Scientist: The surface this binder covers is a stretch of exposed beta strands, largely hydrophobic, with neighboring helices and loops. It belongs to an ABC transporter ATP-binding protein from an Actinomycetota bacterium.

The target is: MEVCSGVRTATSGKVSVLGLDPKKDRSQINSQIGVMLQDGGVYPSARVFEIAQHYCNLYNNRTTANELLDAVDLSRQKKTSWRKLSGGEKQRLSLALALAAKPRIAFLDEPTSGVDIFGRDLIRRIVRQLASDGCAVIMATHELDEAQRVADHVLMFHNGSLVANAPLTELLNSAGENQTLEDIFRSFAANSPMSKLRDAQ

The starting 87-residue minibinder is: GDDDPSWIIVVIAAPPEVRNALAKVLKEIAELIAKSPKSAEERMREVREAIMEVAEALEDSKDDEDLLEEVEELAREIREKFKKSSS

The predicted pose of the binder on its target:
């Protein structure tokens, strides 16, 4: 079985950007971190419930598989093979596996990418609920309208440089009437406004 | 296009004090990566990896007070490493 563990493991060849000392001996998942990577796990012969139950066990049954699958609207797919899930259903399962940790911090990489309108609505509601429950959610995305619908605070990176870093409301107010986050990003990317803002640090 | 990996939006949804502390950490990371001589594509990959390193460093927090304290300590740790590198 090629089931990915619930914890991202460092492999040889990866370069640590910050040089932080990683936690050693991660034989038991005790943390309250949820991670959803863009290249999520592959579970070729497992059923949805089996995958969810496996992750619940890894996190000491902080929640149940039934509660987890209900939260991401996959209760009807419990006996469905992972291989038969749609792309959006696979994304919702990946999010459910991140929720199994009952996280206090969550990193979600492109959670709405390739997801239909209904799935995106659900994912946004889950993100807001996590934040309402005290979780710090960090979401990376290229979908500016999704970011605008869920963000408290926005950082924009272009070509490896930080071009915006502010509460969403501050960005929208400073841009004038009726501008969207997309309009703001296009303006920053065209004009490199972060070089003009270095004194404000 | 929007599918081009040359840019990324990072969204924080969190209680105010944790959000403000995380935004500060991510700003420090951005400043570190911006000084890298690597290509823009490689720097964007480093942004994603650095954010993951932050999340992993915070994984053992036990409650809201512990999480905020760990985020603030991480911010100090990154600033100290950055100071030593740049001076």
């Amino acid at each position: 079985m090629e089931v990915c563990s619930g914890v991202r493991t460092a492999t040889s060849g990866k370069v640590s950007v910050l040089g932080l000392d990683p936690k050693k001996d991660r034989s038991q998942i005790n943390s309250q971190i949820g991670v959803m990577l863009q290249d999520g796990g592959v579970y070729p012969s497992a059923r949805v419930f089996e995958i969810a139950q496996h992750y619940c066990n890894l996190y000491n049954n902080r929640t149940t598989a039934n509660e987890l699958l209900d939260a991401v609207d996959l209760s009807r797919q419990k006996k469905t093979s992972w291989r038969k899930l749609s792309g959006g259903e696979k994304q919702r399962l990946s999010l459910a596996l991140a929720l199994a940790a009952k996280p206090r911090i969550a990193f979600l990489d492109e959670p709405t990418s390739g997801v239909d309108i209904f799935g995106r609505d659900l994912i946004r509601r889950i993100v807001r609920q996590l934040a309402s429950d005290g979780c710090a959610v960090i979401m990376a995305t290229h979908e500016l309208d999704e970011a605008q619908r869920v963000a408290d605070h926005v950082l924009m990176f272009h070509n490896g440089s930080l071009v915006a870093n502010a509460p969403l409301t501050e960005l929208l107010n400073s841009a004038g009437e009726n501008q969207t986050l997309e309009d703001i990003f296009r303006s920053f990317a065209a004009n490199s406004p972060m070089s003009k803002l270095r004194d404000a640090q | 296009g929007d599918d081009d990996p040359s840019w990324i939006i990072v969204v924080i949804a969190a209680p105010p004090e944790v959000r403000n502390a995380l935004a500060k950490v991510l700003k420090e990371i951005a400043e570190l990566i911006a000084k890298s001589p690597k290509s823009a594509e490689e720097r964007m990959r480093e942004v994603r990896e650095a954010i993951m390193e932050v999340a992993e460093a915070l994984e053992d927090s036990k409650d809201d007070e512990d999480l905020l304290e760990e985020v603030e300590e991480l911010a100090r740790e990154i600033r100290e490493k950055f100071k030593k590198s740049s001076s």

How do they meet?

Colleague: The binder's strand pairs with target strands on both sides, and its helices lie alongside. All structures and binding outcomes here are predictions, with no measurements behind them. Each design modifies the parent sequence, the best so far.

Scientist: Binder Glu46 rests against target Val17. Say we change glutamate 46 to isoleucine: gain, loss, or no real change?

Colleague: No real predicted change, so the parent stays. Isoleucine still touches Val17, suggesting that this contact needs no charge.

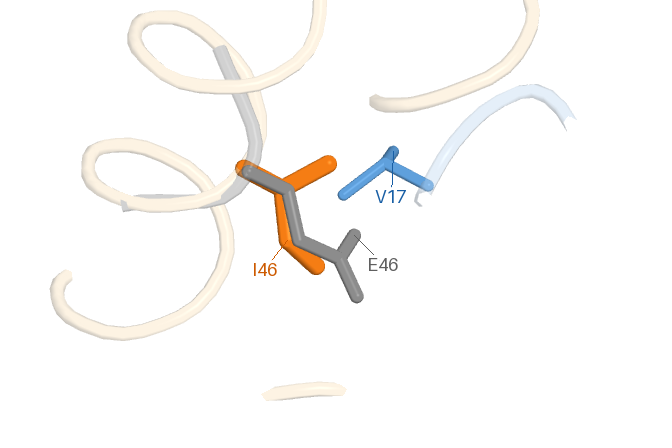
Glutamate 46 to isoleucine beside target Val17, with the old side chain gray, the new one orange and target residues blue. Dashes in these pictures mark polar contacts in a single prediction; the text goes by what most predictions agree on, which may be fewer bonds.

Scientist: Binder Ala50 touches target Val17 and Leu18, Glu53 hydrogen-bonds to their backbone and Ser16, and Ser61 grazes target Gln32 and Arg104. Does changing alanine 50 to valine, glutamate 53 to threonine and serine 61 to asparagine strengthen the hold?

Colleague: No, predicted binding weakens, and no reliable placement emerges. Threonine may be too short for glutamate's hydrogen bonds, though the replacements aren't separated.

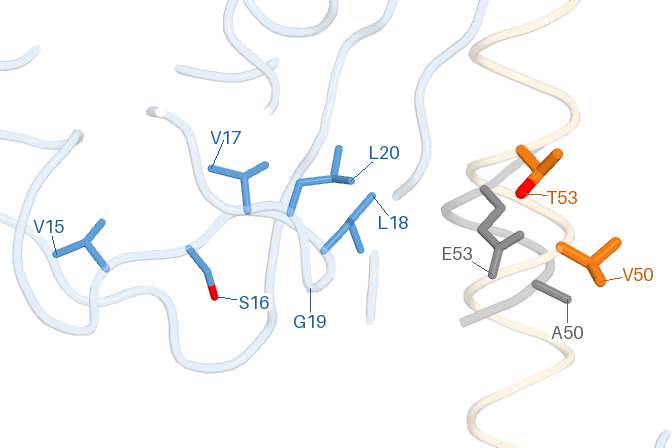
Glutamate 53 to threonine and alanine 50 to valine, with target Ser16, Val17 and Leu18.

Scientist: Binder Ala23 sits against target His153. Does alanine 23 to tyrosine make a better or worse binder?

Colleague: A worse one, by prediction, with uncertain contacts. This helix position probably lacks room for a ring.

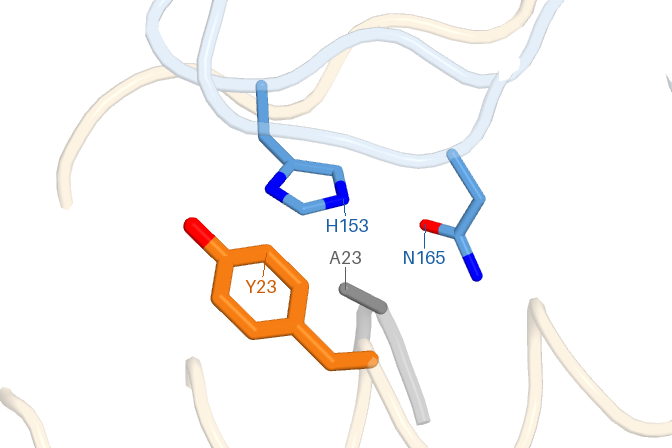
Alanine 23 to tyrosine, with target His153 and Asn165.

Scientist: In the loop after the binder's strand, Ala13 shares a backbone hydrogen bond with target Val137. Weaker or stronger with alanine 13 to glutamate?

Colleague: Weaker in the model, without a dependable arrangement. A carboxylate may be unwelcome near hydrophobic side chains and target Asp152.

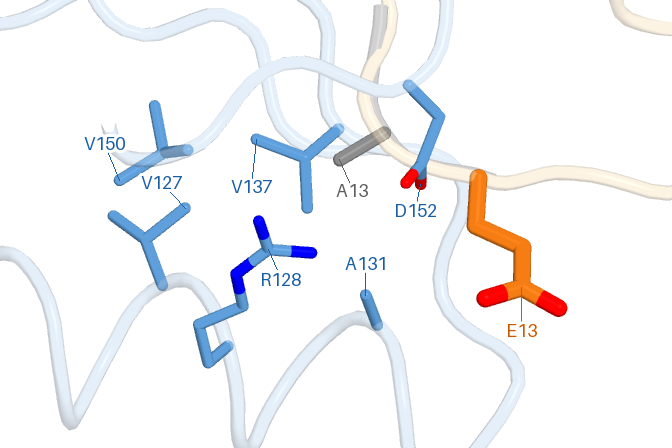
Alanine 13 to glutamate, with target Val137, Val150 and Asp152.

Scientist: Binder Ala14 contacts target Ala136 and Asp152, Leu22 touches target Ile138, and Arg48 forms salt bridges with target Asp109 and Glu110. Is changing alanine 14 to aspartate, leucine 22 to isoleucine and arginine 48 to glutamine bad news?

Colleague: Yes, predicted binding suffers, and the interface is unresolved. Glutamine cannot keep those salt bridges, but any of the replacements could contribute.

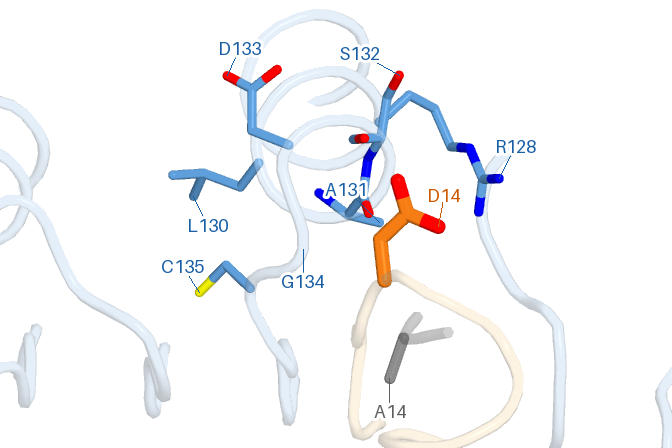
Alanine 14 to aspartate, overlaid on the parent's pose, with target Ala131, Asp133 and Gly134.

Scientist: Consider leucine 22 to aspartate alone, at the binder's contact with target Ile138. Does it raise, lower or preserve binding?

Colleague: It lowers computed binding and leaves the docking uncertain. Burying a charge against isoleucine is probably costly.

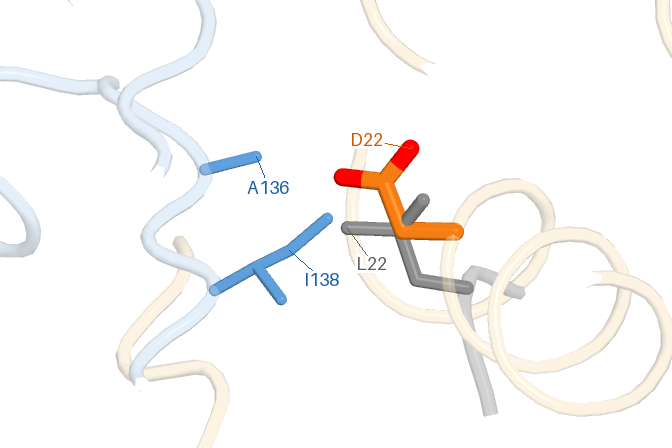
Leucine 22 to aspartate, with target Ala136 and Ile138.

Scientist: On the binder's strand, Val10 touches target Phe157, and Val11 nestles among target Met139, Ala147, Val150 and Ala151. Say we change valine 10 to isoleucine, valine 11 to phenylalanine and, beside target Val17 and Leu18, alanine 50 to isoleucine. Gain, loss or neither?

Colleague: A predicted loss, with no trustworthy pose. All three grow, so crowding is plausible, though its location is unclear.

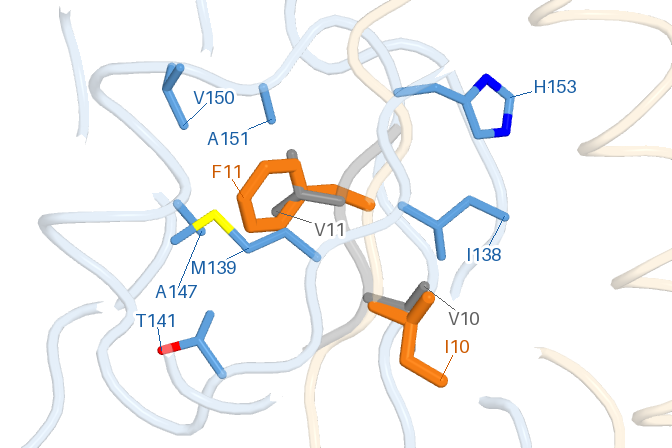
Valine 11 to phenylalanine and valine 10 to isoleucine, with target Met139, Ala147 and Val150.

Scientist: Ala40, in the binder's second helix, meets target Asn159. Does alanine 40 to tyrosine strengthen binding?

Colleague: No, it is expected to weaken. The new contacts are unclear, but tyrosine may be too bulky beside that target loop.

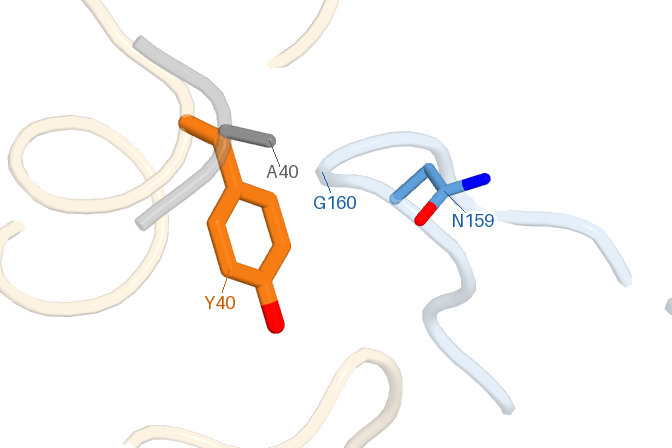
Alanine 40 to tyrosine, with target Asn159 and Gly160.

Scientist: Binder Ile8 touches target Ala140 and Phe157, Ala30 touches target Phe157 and Leu162, and Glu49 pairs with target Arg8 and Lys14. Better or worse with isoleucine 8 to glutamate, alanine 30 to arginine and glutamate 49 to phenylalanine?

Colleague: Worse, as modelled, and not reliably placed. Adding charges at hydrophobic contacts and removing salt bridges could both hurt.

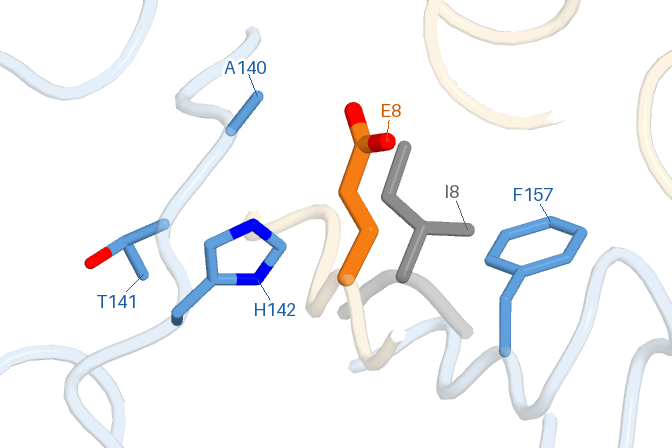
Isoleucine 8 to glutamate, with target Ala140 and Phe157.

Scientist: Back to binder Ala50, against target Val17 and Leu18. Weaker or stronger with alanine 50 to proline?

Colleague: Weaker is the prediction, with no settled geometry. Proline lacks a backbone amide hydrogen and probably disrupts the second helix.

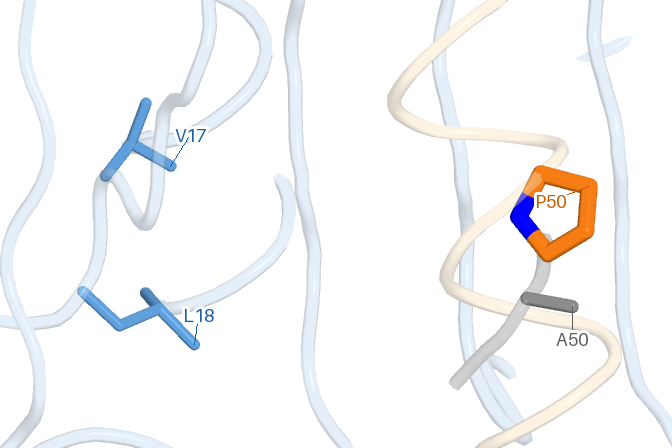
Alanine 50 to proline, with target Val17 and Leu18.

Scientist: Binder Leu22, Ile29 and Glu46 touch target Ile138, Leu18 and Val17, respectively. Is changing leucine 22 to glutamine, isoleucine 29 to tyrosine and glutamate 46 to valine bad news?

Colleague: Yes, computed binding falls, and the contacts can't be trusted. Polarity at 22 or bulk at 29 could be responsible. The starting design remains the parent.

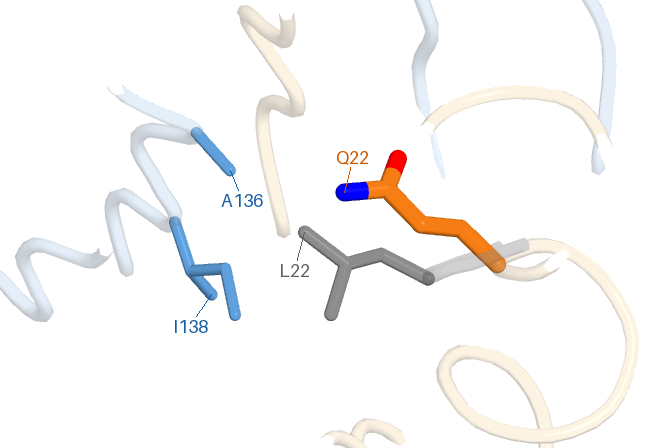
Leucine 22 to glutamine, with target Ala136 and Ile138.

Scientist: Pro5, just before the binder's strand, brushes target His142. Consider proline 5 to glycine. Does it raise, lower or preserve binding?

Colleague: It raises predicted binding, and this becomes the parent sequence. Glycine only grazes target Asn159, while binder Glu49 and Met52 lose contact with target Arg8, so contacts don't explain the gain. Flexibility may help the strand settle.

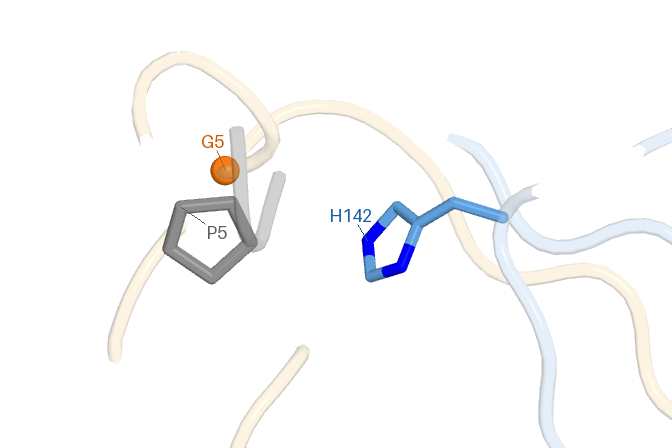
Proline 5 to glycine, with target His142.

Scientist: Binder Leu22 meets target Ile138, Arg48 pairs with target Asp109 and Glu110, and Glu77 touches target Leu20 near Asp21. Say we change leucine 22 to glutamate, arginine 48 to glycine and glutamate 77 to glutamine. Gain, loss or neither?

Colleague: A large predicted loss, without a credible pose. Burying charge and removing salt bridges may outweigh any relief of repulsion from Asp21.

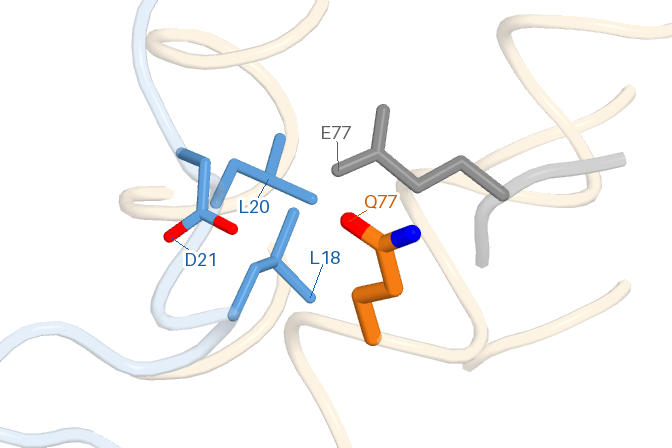
Glutamate 77 to glutamine, overlaid on the parent's pose, with target Leu18, Leu20 and Asp21.

Scientist: Binder Asp60, in the second helix, forms a salt bridge with target Arg26. Does aspartate 60 to serine strengthen the hold?

Colleague: No, modelled binding gets far weaker, and placement becomes doubtful. That charge pair probably anchors the helix in this arrangement.

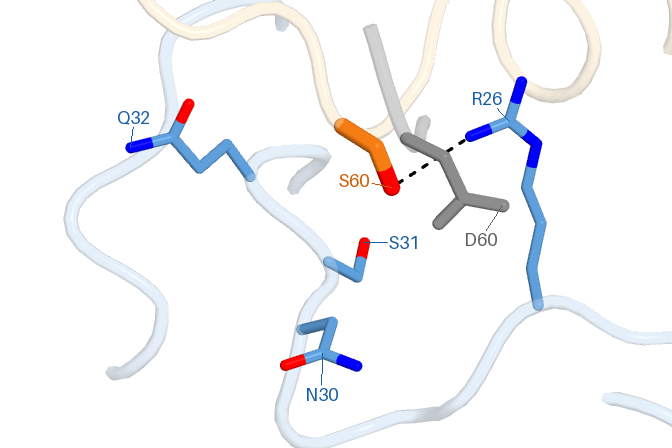
Aspartate 60 to serine, with target Arg26 and Ser31.

Scientist: Binder Met44 lies against target Phe157, Asn159 and Gly160. Does methionine 44 to tryptophan make a better or worse binder?

Colleague: Worse by prediction, so the parent stays. Tryptophan meets target Ala140 instead. Some contacts appear elsewhere, but binder Ile8, Leu22 and Ile33 lose target Ala140, Ile138 and Val17, respectively. The ring seems to displace its neighbors.

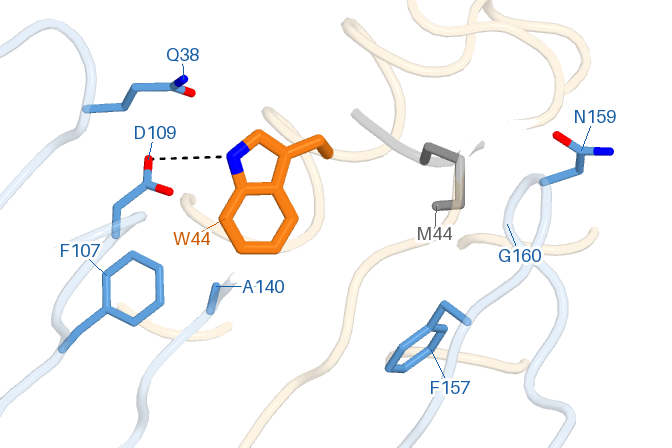
Methionine 44 to tryptophan, with target Ala140, Phe157, Asn159 and Gly160.

Scientist: Binder Ile8 touches target Ala140 and bonds to Phe157's backbone, Arg19 rests on target Asp152 and His153, and Asp63 skims target Arg104. Weaker or stronger with isoleucine 8 to valine, arginine 19 to isoleucine and aspartate 63 to serine?

Colleague: Far stronger in the prediction, and all three are kept. The pose shifts, with the strand sliding by one residue. Val8 takes over binder Ile9's role, bonding to target Thr141's backbone and touching Leu144 and Met156, while binder Trp7 now pairs with target Phe157. Ile19 keeps the His153 contact, and Ser63 has no steady partner. The new register may fit better, but no single replacement can be credited.

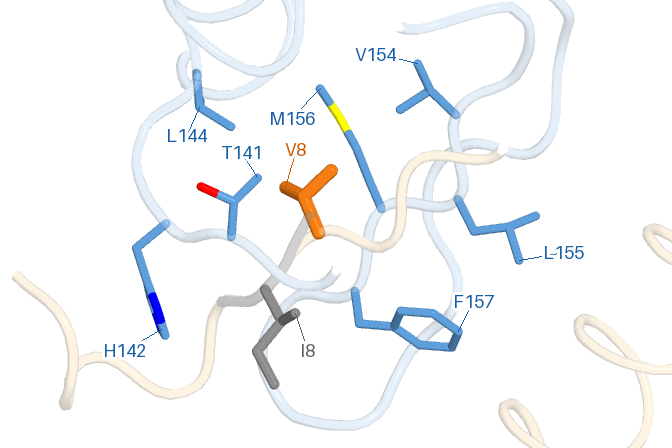
Isoleucine 8 to valine, with target Thr141, Leu144, Met156 and Phe157.

Scientist: Which design is best overall?

Colleague: That one, predicted to bind far better than the start. It carries Gly5, Val8, Ile19 and Ser63: GDDDGSWVIVVIAAPPEVINALAKVLKEIAELIAKSPKSAEERMREVREAIMEVAEALEDSKSDEDLLEEVEELAREIREKFKKSSS

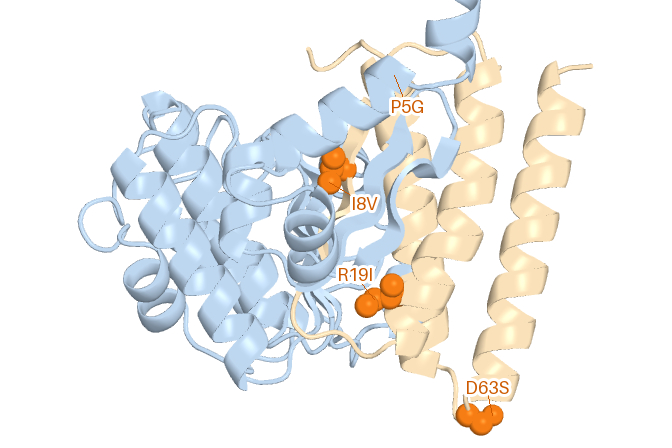
The final complex, with the target pale blue, the binder pale orange and side chains that differ from the start as orange spheres.

Scientist: What does this target want from a binder?

Colleague: The predictions favor a hydrophobic strand, binder residues 7 to 12, hydrogen-bonded between target Val137 to Thr141 and Asp152 to Phe157, with glycine at 5 leading in. Valines at 8 and 10 suit the surface around target Leu144, Met156 and Met139.

On the helices, they favor hydrophobic Leu22 and Ile51 against target Ile138, Leu26 and Ala30 against target Phe157, and positive Arg48 beside target Asp109.

They disfavor charge at binder positions 13 and 22, large rings at 23, 40 and 44, proline at 50, and serine in place of Asp60. Those warnings come from before the pose shift, so they may not all carry over.